A binder for this probable Fe(2+)-trafficking protein from Anaeromyxobacter sp. faces a mixed surface, where aromatic and aliphatic side chains sit among polar and charged ones on helices and loops. The chemical problem is to cover that surface without stranding polar groups away from water. All structures and binding effects here come from computation rather than measurement.

Target sequence: MARMVMCKKLGKELPGLTFKPFPNELGQRIYDSVSQDAWKLWLEHFKMIMNEYRLSPADPRSQEILYQQAEQFFFSEGAQLPPDYRPPRSKG

Starting minibinder, 68 residues: SPDIDVFAIMYENKKGKIVGIVGLVAKGKTPSSPFLPTMQREVEKSEADKYREELLEFAEKTKEIFLD

Folding the sequences together gives this model.
């Protein structure tokens, strides 16, 4: 039986992750309150961020950006985006 | 297209627990290099075989997203 969470991103009760995605406090918050469906949306979003900003795993700053963007994606009030963030899909 | 690989590893940490990681590395690099985690979990040794199956499944999902 899948563990259910009240998904912070999608606003309803959905199956949660079976794993803690990051080895830190943010990872625990995500484990407690983010669904598998929302995690998939995040990974797709981060793929676009990596492409837009040419992020490389080899750059140690990329992990910091990963954490910042994940926190904003799941937990930012009013769905605010970073000033230089480009949305994954515009209505165009 | 991103110049990356997806990896999945399991190892025993200093506490005697099993850590599994799925992540992204620069193409041709190993997880001893800087990487971006997409999944990381620490489990008891008794859970390792079950967790290995979950890790590999998640690695395939990660590849589907990042390695078009």
């Amino acid at each position: 039986m899948a563990r259910m969470v009240m998904c912070k991103k999608l606003g309803k009760e959905l199956p949660g992750l079976t794993f803690k995605p990051f080895p830190n406090e943010l990872g625990q918050r995500i484990y407690d309150s983010v669904s598998q469906d929302a995690w998939k949306l995040w990974l797709e979003h981060f793929k676009m961020i990596m492409n837009e900003y040419r992020l490389s795993p080899a750059d140690p700053r990329s992990q910091e950006i990963l954490y910042q963007q994940a926190e904003q994606f799941f937990f930012s009030e009013g769905a605010q985006l970073p000033p230089d963030y480009r949305p994954p899909r515009s209505k165009g | 297209s991103p110049d990356i690989d997806v990896f999945a590893i399991m190892y025993e940490n200093k506490k005697g627990k099993i850590v599994g990681i799925v992540g992204l590395v620069a193409k041709g690099k190993t997880p001893s290099s800087p990487f971006l985690p997409t999944m990381q979990r620490e489990v008891e040794k008794s859970e390792a075989d079950k967790y290995r199956e979950e890790l590999l499944e998640f690695a395939e999902k990660t590849k589907e997203i990042f390695l078009d």

Every substitution is in the binder. Each trial is made on, and compared with, the current lead, initially the starting design.

## Trial 1: Position 41

Q: What does R to Y at position 41 do to predicted affinity?

A: It raises it, and this variant becomes the current lead. On strand 3, binder R41 touches target T18 and F19 and hydrogen-bonds to the T18 backbone. Y41 keeps only the F19 contact, while binder E54 gains a hydrogen bond to T18. An uncharged side chain may be a better neighbour for the target's aromatic ring.

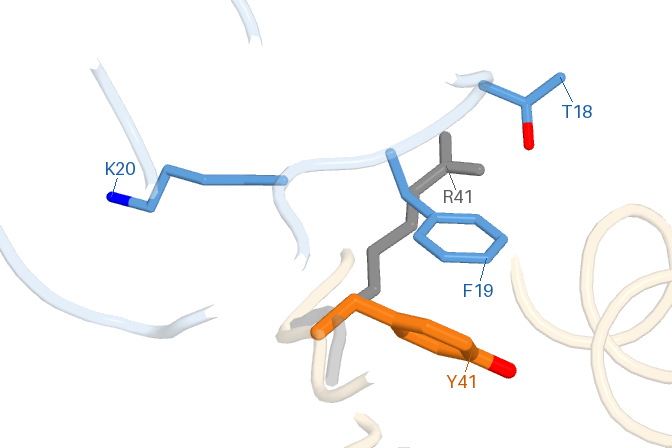
R to Y at position 41 near target T18 and F19, with the old side chain gray, the new one orange and target residues blue. These views use one predicted model apiece and draw its polar contacts as dashes; only those that persist from model to model count as bonds in the text.

## Trial 2: Positions 37 and 66

Q: Do P to F at position 37 and F to M at position 66 help or hurt?

A: They hurt predicted binding badly and are dropped. Binder F37, on strand 3, adds target W39 and L43 to the proline's contacts. On the binder's helix, however, M66 keeps only target K47, losing L43, F46 and M50. The pose shifts, and either substitution could be responsible.

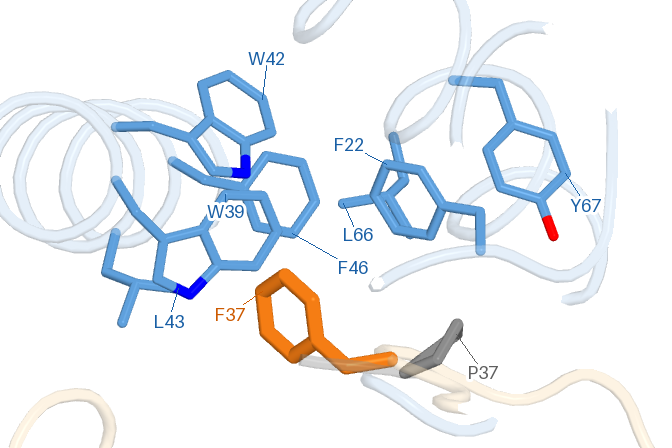
P to F at position 37, with target F22, W39, L43 and L66.

## Trial 3: Positions 35 and 41

Q: Do F to Y at position 35 and Y to M at position 41 raise binding?

A: They don't; predicted binding is flat, and the current lead stays. Either ring at binder loop position 35 only grazes target P57 and Q63. Binder M41 meets target F19 as tyrosine does, suggesting that this contact needs no aromatic partner.

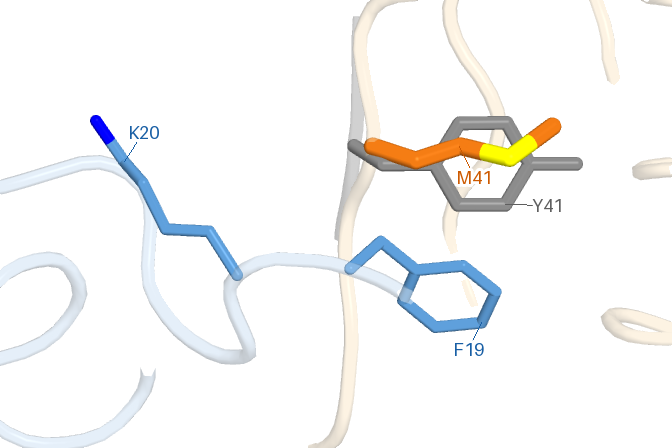
Y to M at position 41, beside target F19 and K20.

## Trial 4: Positions 41 and 66

Q: Does binding rise after Y to F at position 41 and F to D at position 66?

A: No, predicted binding falls steeply, and neither is kept. The variant cannot be placed reliably, so its contacts are unknown. Binder F66 lies against target L43, F46, K47 and M50, and a short, charged aspartate probably suits that largely nonpolar patch poorly, though it is not tested alone.

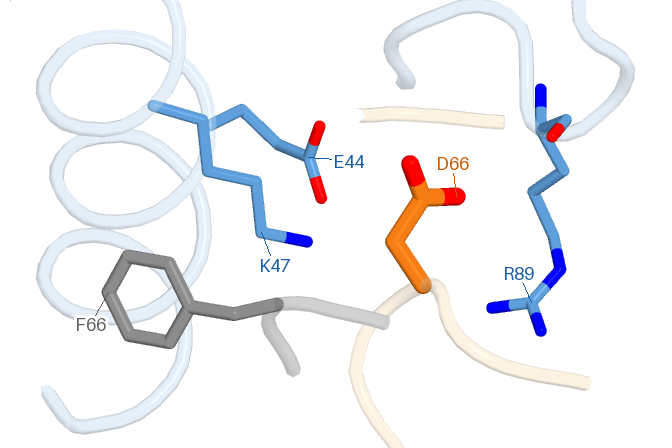
F to D at position 66, with the old binder laid onto the new pose near target E44, K47 and R89.

## Trial 5: Positions 54 and 65

Q: What do E to L at position 54 and I to N at position 65 do to affinity?

A: They lower predicted affinity sharply and are discarded. On the binder's helix, L54 loses the hydrogen bond to target T18. Binder N65 gains one to the backbone of target L43 but gives up packing against E44 and K47. Either loss could contribute.

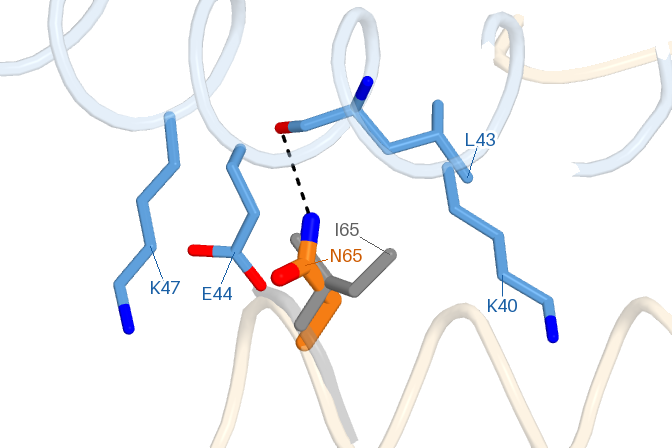
I to N at position 65, with target L43, E44 and K47.

## Trial 6: Position 26

Q: Does A to K at position 26 help or hurt?

A: Neither, by prediction, so the current lead stands. On strand 2, binder A26 skims target S56, P57 and A58, while lysine rests against A58. This position probably sits at the rim, where a charge can stay in water.

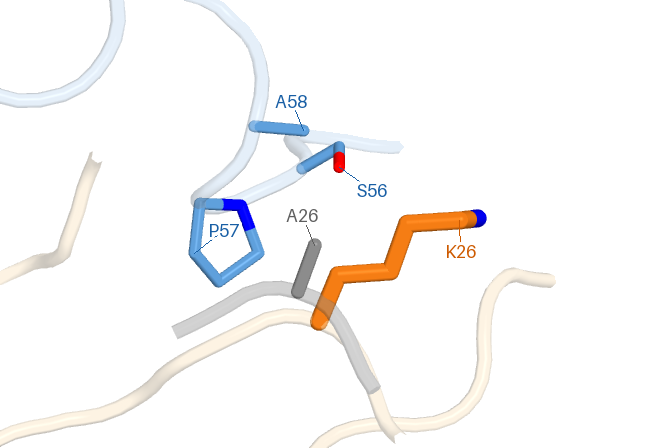
A to K at position 26, near target S56, P57 and A58.

## Trial 7: Positions 26 and 54

Q: Do A to P at position 26 and E to P at position 54 raise binding?

A: They don't; modelled binding is about level, and the pair is set aside. Binder P26 settles against target P57 and A58. Binder P54 trades the hydrogen bond to target T18 for contact with F19. Contacts elsewhere come and go, so gains and losses may cancel.

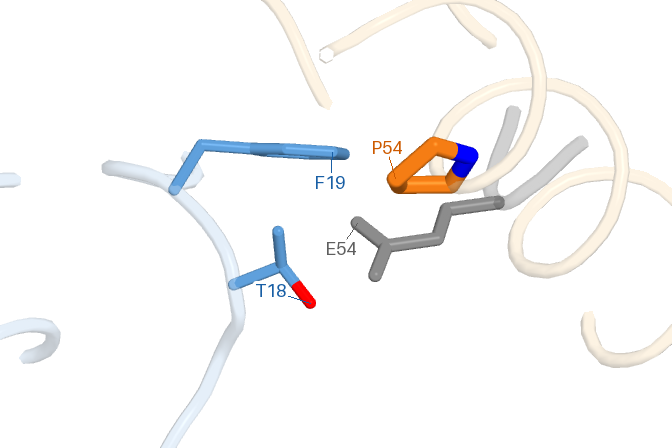
E to P at position 54, beside target T18 and F19.

## Trial 8: Positions 4 and 38

Q: Does binding rise after I to Y at position 4 and T to L at position 38?

A: Yes, predicted binding rises greatly, and both join the current lead. On strand 1, binder Y4 reaches target M50 as well as P57. On strand 3, binder L38 meets target F46, replacing threonine's contact with L43 and backbone hydrogen bond to W39. Larger side chains plausibly cover this nonpolar surface better, but neither can be credited alone.

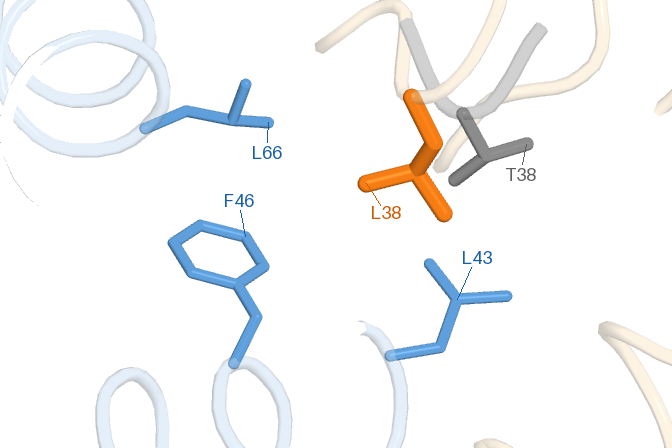
T to L at position 38, with target L43, F46 and L66.

## Trial 9: Position 66

Q: What does F to I at position 66 do to affinity?

A: It leaves predicted affinity about unchanged, so F66 stays. Binder I66 keeps target K47 and exchanges L43 and F46 for M50, while binder Y4 gains hydrogen bonds to the target backbone. A branched hydrophobic side chain can apparently stand in for the ring.

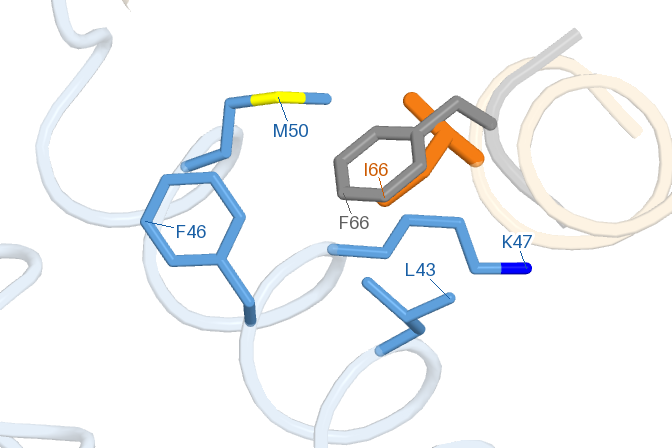
F to I at position 66, with target L43, F46, K47 and M50.

## Trial 10: Positions 58 and 61

Q: Do F to Q at position 58 and K to L at position 61 help or hurt?

A: They help predicted binding, and both are carried forward. On the binder's helix, Q58 keeps target F19 but loses L17. Binder K61 has no lasting contact, whereas L61 lies against target K40 and L43. Replacing a positive charge near K40 with nonpolar surface may help, although the substitutions are not tested separately.

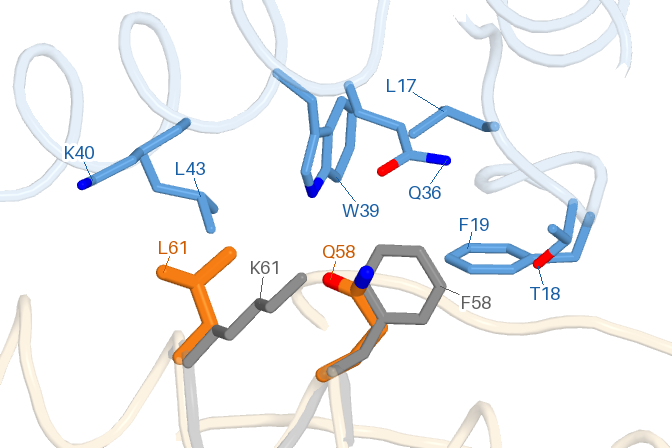
F to Q at position 58 and K to L at position 61, with target F19, Q36, K40 and L43.

## Trial 11: Position 54

Q: Does E to P at position 54, on its own, raise binding?

A: It does in the prediction, and it enters the current lead. Binder P54 loses the hydrogen bond to target T18 but sits against both T18 and F19, while binder Q58 gains a hydrogen bond to target Q36. Trial 7 has phenylalanine at position 58, whose side chain cannot form that bond, and also proline at position 26. Either difference might explain its flat result.

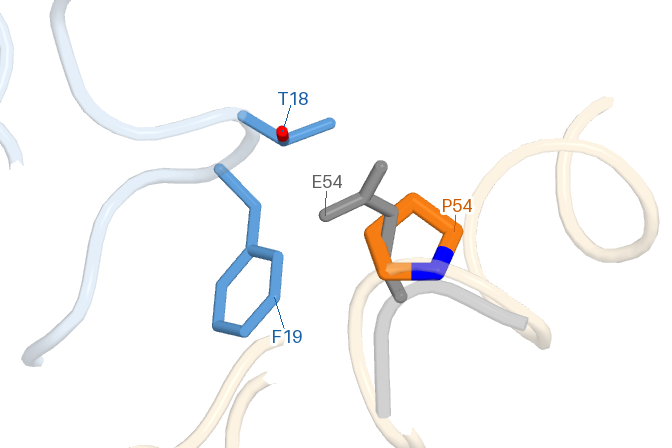
E to P at position 54, with target T18 and F19.

## Trial 12: Positions 35 and 41

Q: Does binding rise after F to Y at position 35 and Y to F at position 41?

A: No, computed binding stays flat, and neither is kept. Binder position 35 still only brushes target P57, and binder F41 preserves the contact with target F19. The hydroxyl of Y41 therefore seems dispensable.

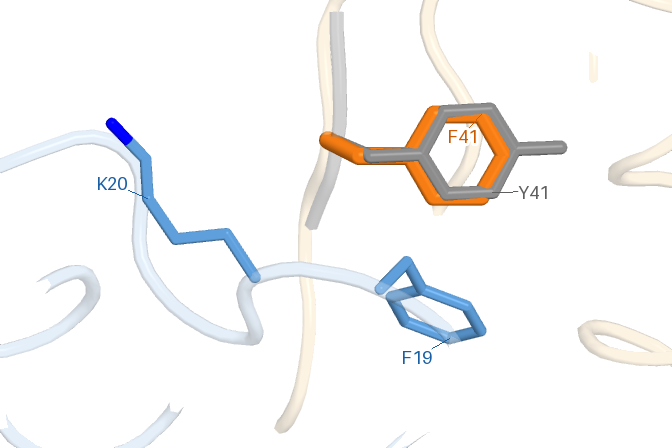
Y to F at position 41, beside target F19 and K20.

## Trial 13: Position 68

Q: What does D to E at position 68 do to affinity?

A: It leaves expected affinity much the same, so D68 remains. This terminal binder residue loses its backbone hydrogen bond to target K47 and now hardly reaches it. With the charge preserved, that bond appears to matter little.

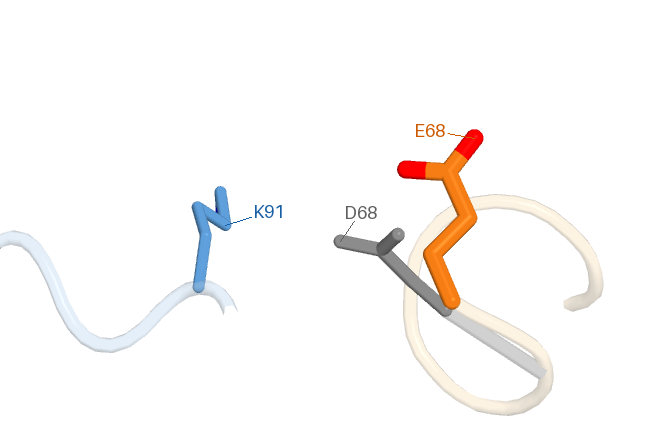
D to E at position 68, with target K91.

## Trial 14: Position 25

Q: Does V to I at position 25 help or hurt?

A: Neither; predicted binding holds steady, and V25 stays. On binder strand 2, both side chains make only glancing contact with target P57, so the extra carbon probably covers little new surface.

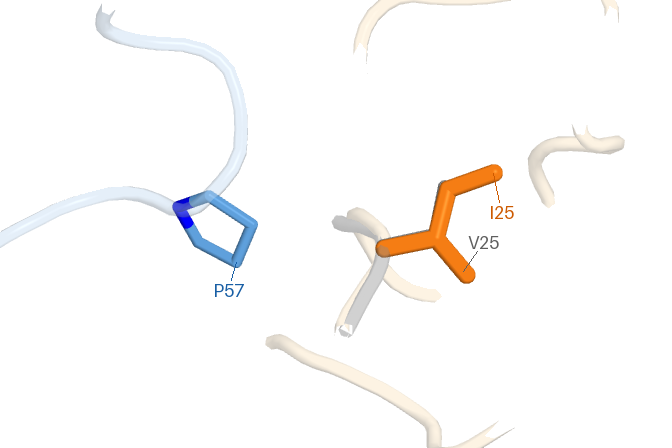
V to I at position 25, near target P57.

## Trial 15: Positions 36 and 68

Q: Do L to Q at position 36 and D to W at position 68 raise binding?

A: They don't; they lower predicted binding severely and are dropped. On strand 3, binder L36 nestles among target F46, P57, S62, Q63 and L66. Glutamine hydrogen-bonds to S62 and the Q63 backbone but loses F46. Binder W68 keeps the backbone hydrogen bond to target K47 and adds contact with K91. Burying an amide may cost more than its bonds repay, though losing the aspartate's charge could also matter.

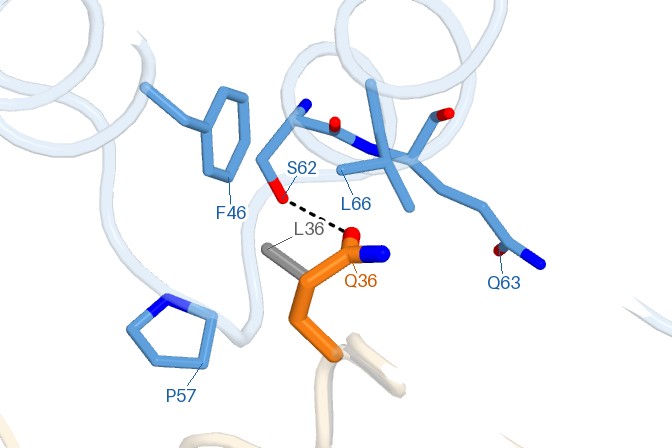
L to Q at position 36, with target F46, P57, S62, Q63 and L66.

## What this target wants

The best design is the variant from trial 11, predicted to bind far better than the start. It carries the substituted residues Y4, L38, Y41, P54, Q58 and L61.

Final sequence: SPDYDVFAIMYENKKGKIVGIVGLVAKGKTPSSPFLPLMQYEVEKSEADKYREPLLEQAELTKEIFLD

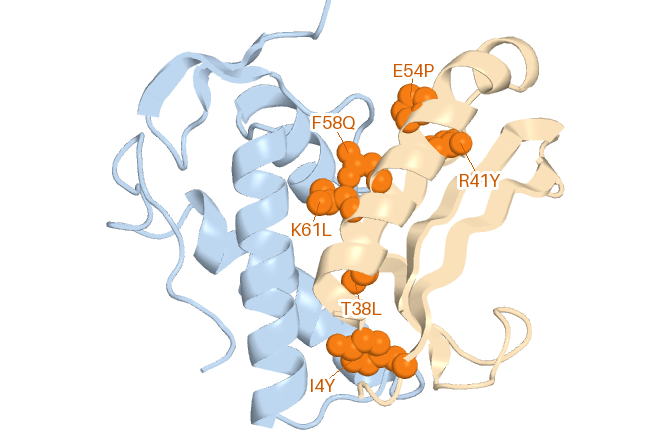
The final complex, with the target pale blue, the binder pale orange and side chains that differ from the start as orange spheres.

The predictions favor broad nonpolar cover from the binder's strands: Y4 and L24 on target M50 and P57, and L36 and L38 on target F46. The binder's helix continues it with L61, I65 and F66 along the target helix bearing K40, L43 and K47. Isoleucine also serves at position 66.

Around target F19, they favor uncharged partners. Tyrosine outranks arginine at binder position 41, where methionine and phenylalanine appear comparable to tyrosine. Binder M39 and Y51 also touch the ring, as does P54, which is favored in a design where Q58 hydrogen-bonds to target Q36.

Binder positions 25, 26 and 35 seem tolerant but offer little. The predictions argue against polar or charged replacements at binder positions 36, 65 and 66, and against combining F37 with M66, with the caution that each of these losses comes from a pair of substitutions.